# A nanobody against a Spo0E-like sporulation regulatory protein

Target, a Spo0E-like sporulation regulatory protein from Tumebacillus: MDRKKEILQRIVTVHGDRTEQLLDQRIEENRVVLENLRAVGASQNVLTDVEKQYADALHLKEAYYALKDQL

Starting nanobody: QVQLVESGGGLVQPGGSLRLSCVASGFTSNNDIWNWFRQAPGKEREFVAGVFTRWGIVYYADSVKGRFTVSRDDAKNTVYLQMNSLKPEDTGVYYCKRIHIPQKYDLWGQGTQVTVSS

A model of the two together, with the target as the first chain:
């Protein structure tokens, strides 16, 4: 949580009111990339890396909502 | 209007090399997936290699891993496929596909012929 708060604070400082839009954009990017990798049968190590990035993007948005009033 | 044009195909002996290009007209972006596919006569189109340009994540079909390399030149809106140690089994028409993630927009090129034979 503390590391995510630091990340979110930097994003909010730079992007302000567009922070949620940026977080959503990153989630969608990861979702599309992962969908493509599955469709083309990419190797498991590539899939695992992108699955982790997608999960991290989702968790960052969850943290944003949990910490929104402190940012 | 966005178009994709592949080039760089040709006839080469086994063990040789070719470099394919896929050039997009229109806007430039680093938020794209570029996939290379190939199709031999009488076979289904198969995936060869790809890249997600924002993070530089590259991925390859097992049959080309270690022999083919994807690279790009964002200033030229171009993705390359360097093909080394070519085999007759690599013969086919090579196509690029671009997926532009923000607008969920995808396009195919028209293909470039690669022939590997003695």
């Amino acid at each position: 949580m503390d590391r995510k708060k630091e990340i979110l604070q930097r994003i909010v400082t730079v992007h302000g009111d567009r922070t949620e839009q940026l977080l959503d954009q990153r989630i969608e990017e990861n979702r599309v990339v992962l969908e493509n990798l599955r469709a083309v049968g990419a190797s498991q190590n590539v899939l695992t890396d992108v699955e982790k990035q997608y999960a991290d993007a989702l968790h960052l948005k969850e943290a944003y909502y949990a910490l929104k009033d402190q940012l | 209007q966005v178009q994709l044009v592949e080039s760089g195909g040709g006839l080469v002996q086994p063990g040789g090399s070719l470099r394919l290009s896929c050039v997009a007209s229109g806007f430039t972006s680093n938020n794209d997936i570029w996939n290379w596919f190939r199709q031999a006569p009488g076979k289904e189109r198969e995936f060869v290699a790809g890249v997600f340009t924002r993070w530089g994540i590259v991925y390859y079909a097992d049959s080309v891993k270690g022999r083919f390399t994807v690279s790009r030149d964002d200033a030229k809106n171009t993705v390359y496929l360097q093909m080394n140690s070519l085999k007759p089994e690599d013969t086919g028409v090579y196509y690029c596909k671009r997926i532009h993630i923000p607008q969920k927009y995808d396009l195919w090129g028209q293909g470039t012929q690669v022939t590997v034979s003695s």

The site on the target is mostly helical. One stretch carries Glu28 and Glu29, followed by Asn30, Val32, Val33, Asn36, Leu37 and Val40. Beyond a short loop, more helix contributes Val46, Val50 and Gln53.

All structures and binding outcomes here are computed, and none is measured. Residues are numbered sequentially along each chain, without an antibody numbering scheme. Mutations are always in the nanobody, and target residues are identified as such. Each mutant is built on and compared with the reference, the best design so far, which is initially the starting nanobody.

## The three CDR loops along the helix

What happens when p.Asn31Ser and p.Ile33Leu in CDR1 are combined with p.Phe52Tyr in CDR2? Asn31 hydrogen-bonds to target Glu29, Ile33 lies against target Val32, Val33 and Asn36, and Phe52 meets target Val33.

Predicted affinity falls. Ser31 only grazes the glutamate, Leu33 loses target Val32, and Tyr52 keeps the old contact. Looser CDR1 contact may be responsible, but the three mutations cannot be separated.

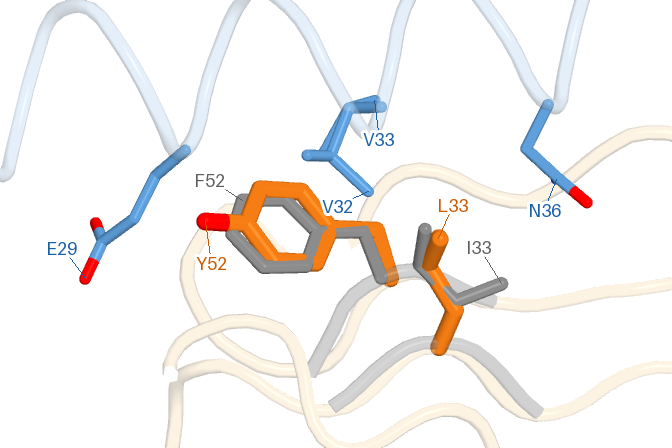
Mutations p.Ile33Leu and p.Phe52Tyr near target Val32, Val33 and Asn36, with old side chains gray, new ones orange and target residues blue. The close-ups each come from a single predicted structure, whose polar contacts are dashed; the discussion ignores those that don't recur across predictions.

How does p.Tyr59Met fare in CDR2? Tyr59 hydrogen-bonds to target Asn36 and covers target Leu37, Val40 and Val46.

The modelled interaction gets much weaker. Met59 reaches only target Val40 and Ala42, and neighbouring CDR2 contacts rearrange. A flexible chain probably cannot cover this hydrophobic patch as a broad ring does.

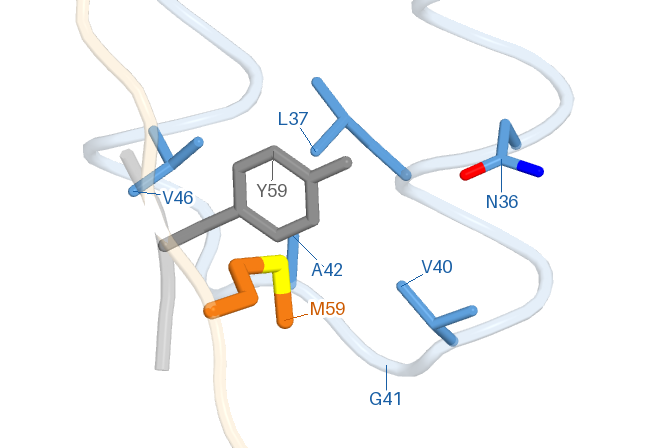
Mutation p.Tyr59Met near target Asn36, Leu37, Val40 and Ala42.

What about p.Ile33Leu and p.Asn35Gln with p.Ile101Trp in CDR3? Ile33 sits on the middle of the helix, Asn35 hydrogen-bonds to target Asn36, and Ile101 touches target Glu29 and Val32.

Predicted affinity falls sharply. Trp101 adds contact with target Glu28, but Leu33 loses target Val32, and positions 31, 35 and 59 lose their hydrogen bonds. The added bulk may unseat the helix, though no single mutation can be blamed.

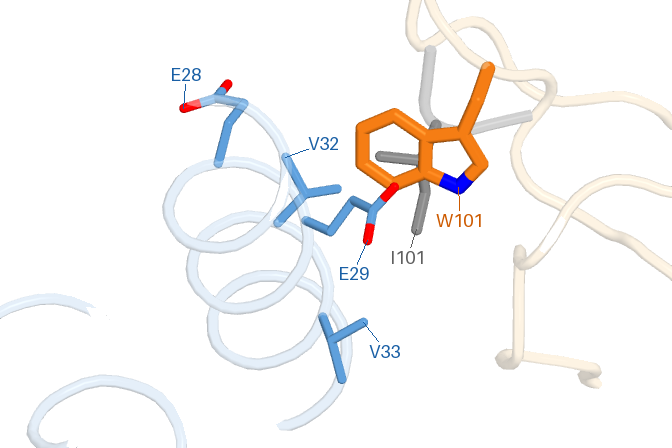
Mutation p.Ile101Trp near target Glu28, Glu29 and Val32.

What follows from p.Phe52His, p.Ile101Val and p.Asp106Glu? Phe52 rests on target Val33, Ile101 on target Glu29 and Val32, and Asp106 in CDR3 has no steady partner.

The modelled interaction gets stronger, and this mutant becomes the reference. His52 keeps target Val33, Val101 now reaches it too, and Glu106 makes no lasting contact. Nanobody Arg54 is no longer close to the like-charged target Arg26, although Asn31 and Ile33 give up some contact. Smaller side chains may let the helix settle better, but the credit belongs to the set.

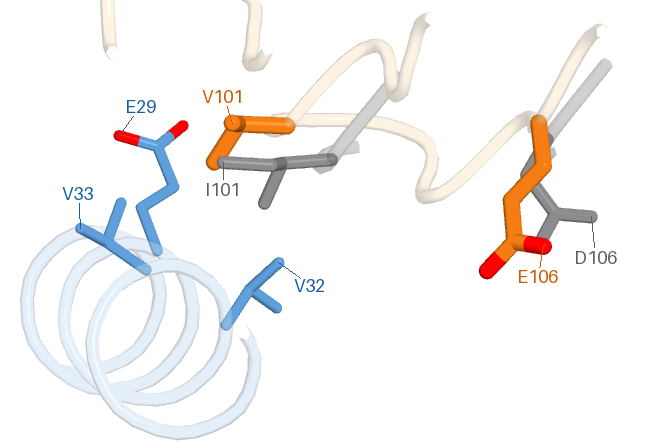
Mutations p.Ile101Val and p.Asp106Glu, with target Glu29, Val32 and Val33.

## CDR3 and its CDR1 neighbours

What does p.Ile99Val do? Ile99, in CDR3, only brushes target Asn36.

Predicted affinity falls. Val99, a carbon shorter, has no steady target contact. Even this light touch may matter, or isoleucine may help support the loop.

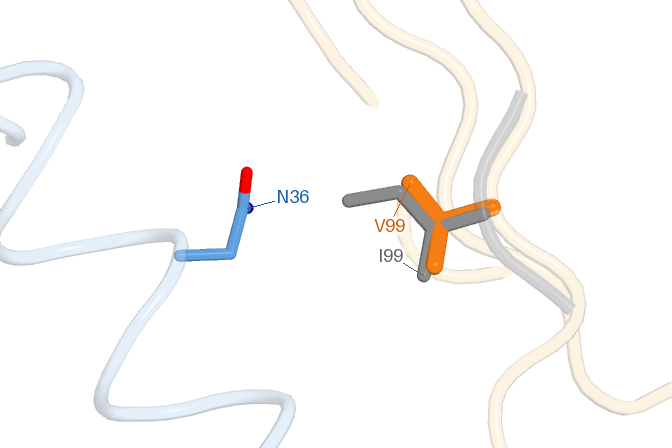
Mutation p.Ile99Val near target Asn36.

How do p.Asn31Ser, p.Pro102Leu and p.Lys104Arg work together? Asn31 and Pro102 lightly touch target Glu29 in this reference. Lys104 forms a salt bridge with target Glu28 and lies against target Val32, close to target Arg31.

The result is a much weaker modelled interaction. Ser31 hydrogen-bonds to target Glu29, Leu102 spreads over target Gln25, Glu28 and Glu29, and Arg104 adds a salt bridge to target Glu35. However, position 104 leaves target Val32, Val101 leaves target Val33, and Asn35 loses its hydrogen bond. Gains at the exposed edge may not repay lost contact at the centre.

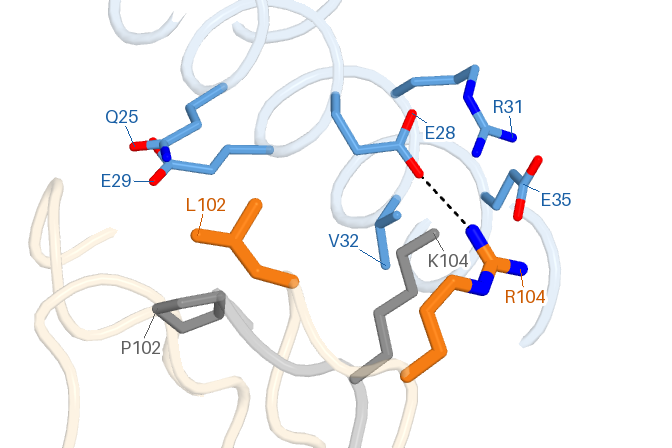
Mutations p.Lys104Arg and p.Pro102Leu near target Gln25, Glu28, Glu29 and Glu35.

What is the effect of p.Ile33Trp, p.Ile99Thr and p.Pro102Asn? Ile33 contacts target Val33 and Asn36, while Ile99 and Pro102 skim target Asn36 and Glu29, respectively.

Predicted affinity drops steeply, and the nanobody cannot be placed reliably on the target. Tryptophan may crowd the helix, or the polar replacements may unsettle CDR3, but there are no dependable contacts to tell which.

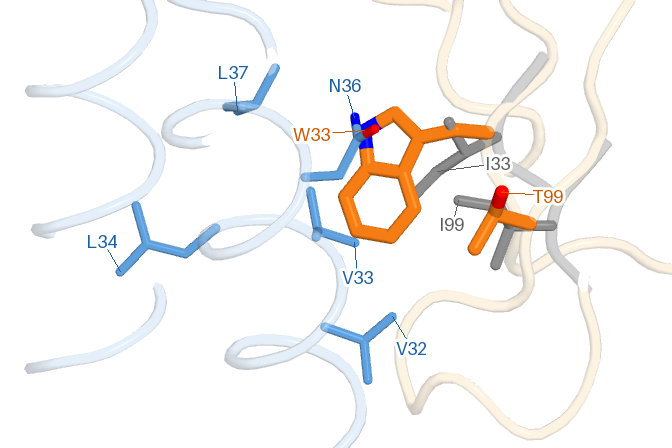
Mutations p.Ile33Trp and p.Ile99Thr overlaid on the reference pose, near target Val33, Asn36 and Leu37.

## CDR2 and the middle of the site

What comes of p.Tyr59Ala? The reference tyrosine hydrogen-bonds to target Asn36 and lies across target Leu37 and Val40.

The modelled interaction gets far weaker, with no trustworthy binding arrangement. Alanine's methyl group presumably leaves bare the patch that the ring covers.

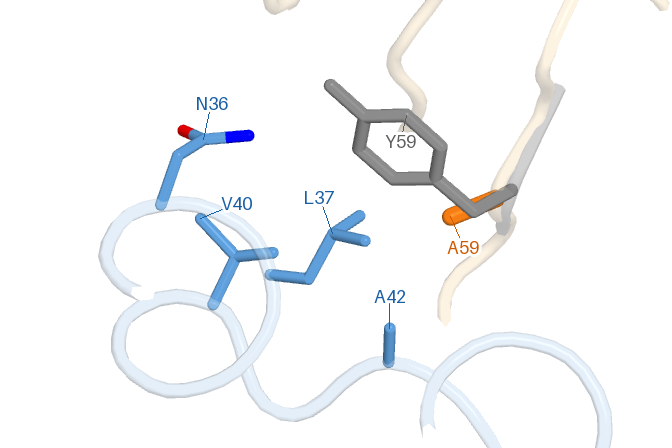
Mutation p.Tyr59Ala overlaid on the reference pose, near target Asn36, Leu37 and Val40.

How does the interface respond to p.Trp55Phe? Trp55, in CDR2, spans target Asn30, Val33, Val50 and Gln53.

There is a large fall in predicted affinity. Phe55 retains target Val33 and Gln53 but loses Asn30 and Val50, and nanobody Arg54 again approaches target Arg26. Tryptophan's double ring appears to bridge the two helical stretches in a way that a single ring cannot.

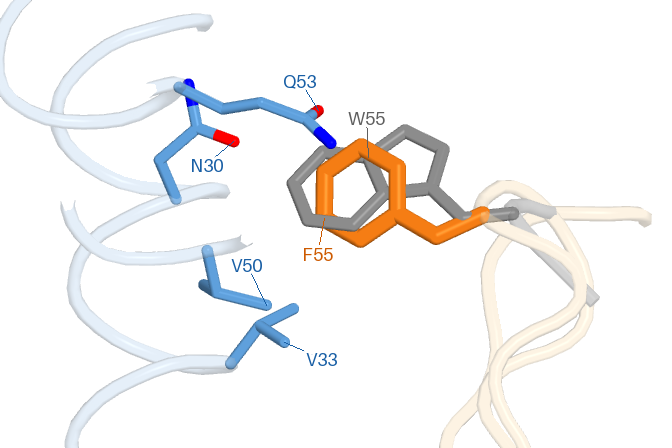
Mutation p.Trp55Phe near target Asn30, Val33, Val50 and Gln53.

And p.Tyr59Lys? This puts a long, charged chain where tyrosine meets target Asn36, Leu37 and Val40.

Predicted affinity falls heavily, and the position of the nanobody becomes uncertain. Like methionine and alanine, lysine lacks the aromatic face this patch seems to favor. Burying its charge would probably add a further cost.

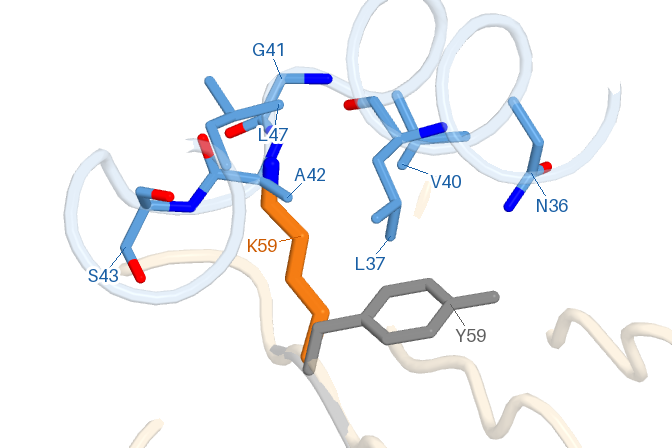
Mutation p.Tyr59Lys overlaid on the reference pose, near target Asn36, Leu37 and Val40.

What does p.Ile33Met bring on its own? The branched isoleucine touches target Val33 and Asn36.

Predicted affinity rises, and the mutation is carried forward in a new reference. Met33 keeps those contacts and extends to target Leu37. Elsewhere, Ile57 settles against target Val46, Ile99 against target Asn36 and Pro102 against target Glu29. A slender, flexible side chain probably allows a closer fit. Asn35 and Tyr59 both lose their hydrogen bonds to target Asn36, which suggests that tyrosine's value lies largely in its ring.

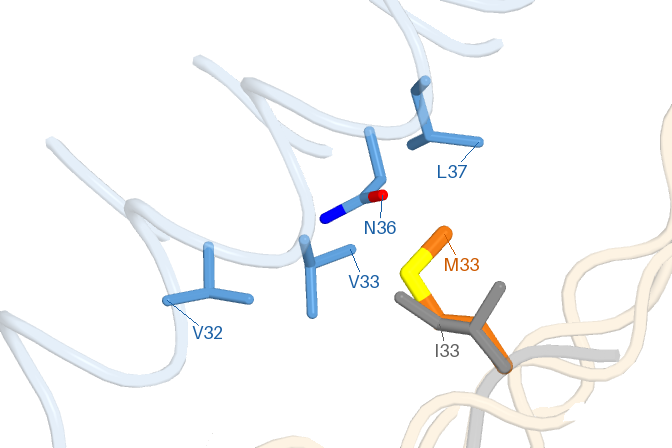
Mutation p.Ile33Met near target Val33, Asn36 and Leu37.

## The rim of the interface

How much difference does p.Lys104His make? Lys104 lies against target Glu28 and Val32, forming a salt bridge with the glutamate.

Predicted affinity is essentially unchanged, so the reference keeps lysine. His104 touches target Val32 but has no salt bridge. An exposed ion pair competes with water and may contribute little here.

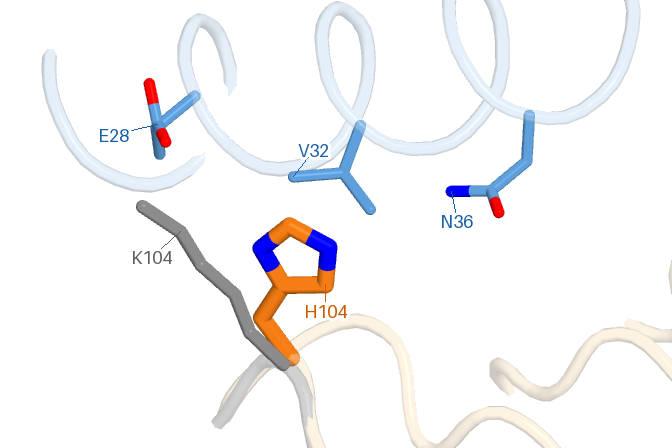
Mutation p.Lys104His near target Glu28 and Val32.

What if p.Lys104His is joined by p.Ile57Leu and p.Gln103Glu? Lys104 meets target Glu28 and Val32, Ile57 in CDR2 touches target Val46, and Gln103 has no steady contact.

The modelled interaction gets weaker. Leu57 keeps its partner, Glu103 finds none, and His104 now loses steady contact altogether. Since histidine alone is tolerated, the added mutations are implicated, individually or in combination. One possibility is that Glu103 is unwelcome near the target's acidic patch.

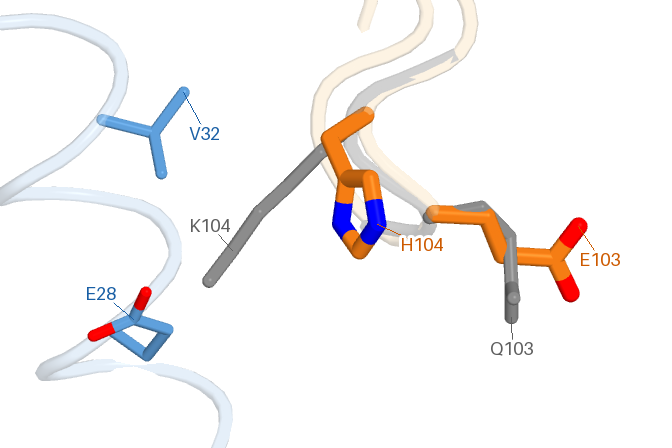
Mutations p.Lys104His and p.Gln103Glu, with target Glu28 and Val32.

What happens with p.Gly56Asn? Gly56 follows Trp55 in CDR2 and makes no lasting contact with the target.

The modelled interaction holds about level, and glycine stays. Asn56 also has no steady partner, so the loop seems to accommodate the side chain without using it.

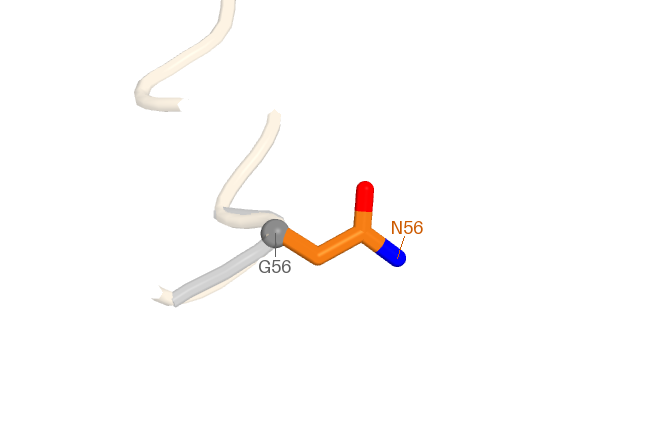
Mutation p.Gly56Asn, with no target residue close enough to be drawn.

How does p.Asn30Asp combine with p.Gly56Asn and p.Lys104His? The nanobody's Asn30, in CDR1, and Gly56 lack steady contacts, while Lys104 touches target Glu28 and Val32.

Predicted affinity hardly moves, leaving the reference in place. Asp30 and Asn56 remain unengaged, and His104 keeps target Val32. This agrees with the single mutants and suggests some freedom at nanobody position 30 as well.

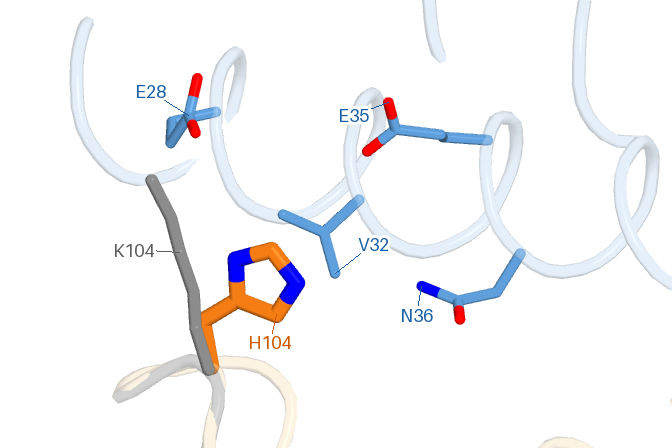
Mutation p.Lys104His near target Glu28, Val32, Glu35 and Asn36.

## Around target Glu29

What results from p.Arg54Leu, p.Tyr59Lys and p.Lys104Gly? Arg54, in CDR2, forms a salt bridge with target Glu29 while lying near target Arg26. Tyr59 covers target Leu37 and Val40, and Lys104 meets target Glu28 and Val32.

The modelled interaction gets much weaker, and no credible complex emerges. The side chains behind both salt bridges are gone, but p.Tyr59Lys alone causes a large loss in an earlier reference. This mutant therefore says little about the other two positions.

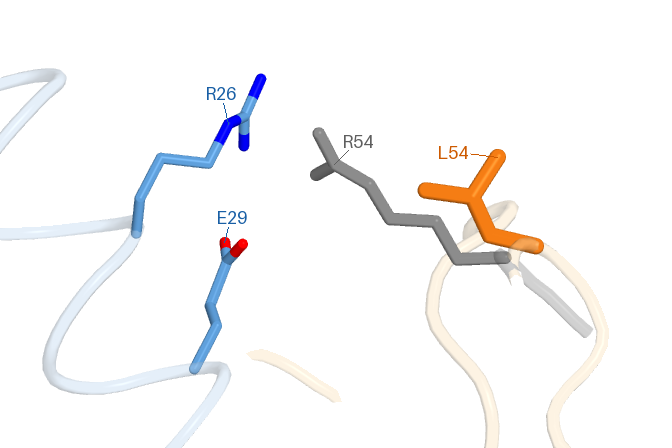
Mutation p.Arg54Leu overlaid on the reference pose, near target Arg26 and Glu29.

What does p.Pro102Leu do by itself? Pro102 rests against target Glu29.

Predicted affinity falls. Leu102 still touches that glutamate, and Trp55 now does too. However, Trp55 loses target Val50, Ile57 loses target Val46, and Lys104 loses target Val32. Proline's rigid backbone may hold CDR3 in a shape that seats the whole nanobody, which would fit the losses in the combined mutants that replace it with leucine or asparagine.

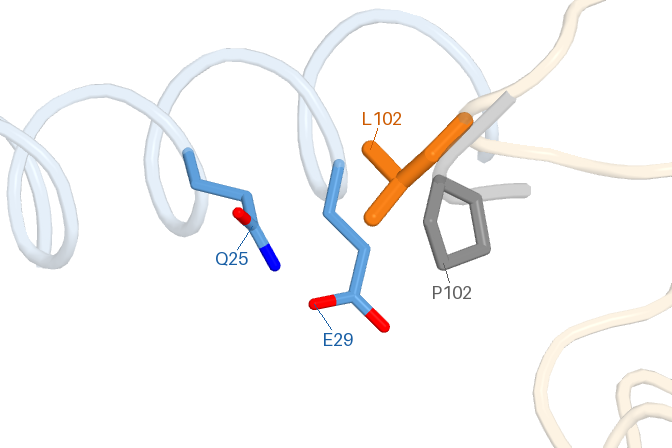
Mutation p.Pro102Leu near target Gln25 and Glu29.

How do p.Asn31Glu, p.Arg54Tyr and p.Trp55Ala affect the complex? Asn31 hydrogen-bonds to target Glu29, Arg54 forms a salt bridge with it, and Trp55 spans target Asn30, Val33, Val50 and Gln53.

Predicted affinity plunges, and the nanobody has no reliable placement. Glu31 may repel the target glutamate just as Tyr54 removes a compensating charge. Since even phenylalanine is a poor substitute at position 55, alanine there could also account for the loss.

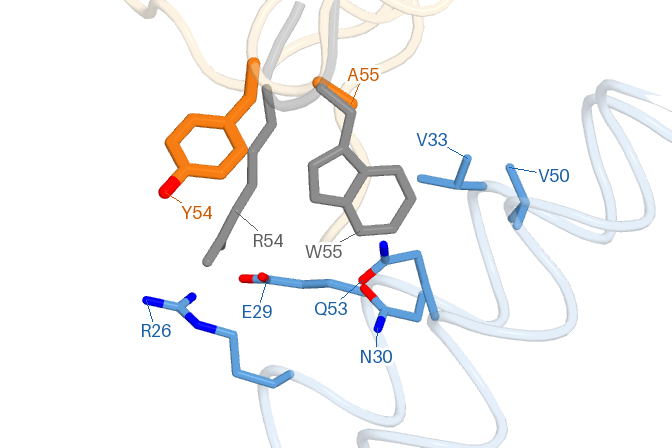
Mutations p.Arg54Tyr and p.Trp55Ala overlaid on the reference pose, near target Glu29, Asn30, Val50 and Gln53.

## What this target wants from a binder

The best design overall carries p.Ile33Met, p.Phe52His, p.Ile101Val and p.Asp106Glu. Its predicted affinity is higher than that of the starting nanobody, and its modelled interface is moderately confident.

Final nanobody: QVQLVESGGGLVQPGGSLRLSCVASGFTSNNDMWNWFRQAPGKEREFVAGVHTRWGIVYYADSVKGRFTVSRDDAKNTVYLQMNSLKPEDTGVYYCKRIHVPQKYELWGQGTQVTVSS

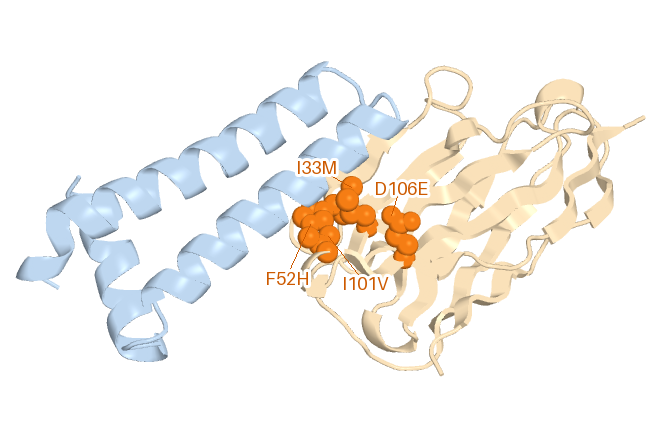
The whole final complex, with the target pale blue, the nanobody pale orange and side chains that differ from the start as orange spheres.

The predictions favor close coverage of the target's hydrophobic surface, anchored by two aromatic residues in CDR2. Trp55 supplies a large ring between target Val33 and Val50, and Tyr59 covers target Leu37 and Val40, with framework Phe47 also touching that valine. Flexible methionine at position 33 suits the middle of the helix. The compact His52 and Val101 sit against target Val33, although they are supported only as a set with Glu106. In CDR3, the predictions prefer isoleucine's reach at position 99 and proline's rigidity at 102.

At the acidic end, the best design offers target Glu29 a hydrogen bond from Asn31 and a positive charge from Arg54, though neither is tested alone. The salt bridge from Lys104 appears dispensable when histidine keeps contact with target Val32, and nanobody positions 30 and 56 tolerate the polar replacements tried.

The predictions argue against shrinking Trp55, removing the ring at 59, shortening Ile99 or replacing Pro102. They also suggest caution with tryptophan at 33 or 101, and with trading central hydrophobic contact for extra polar contacts at the rim.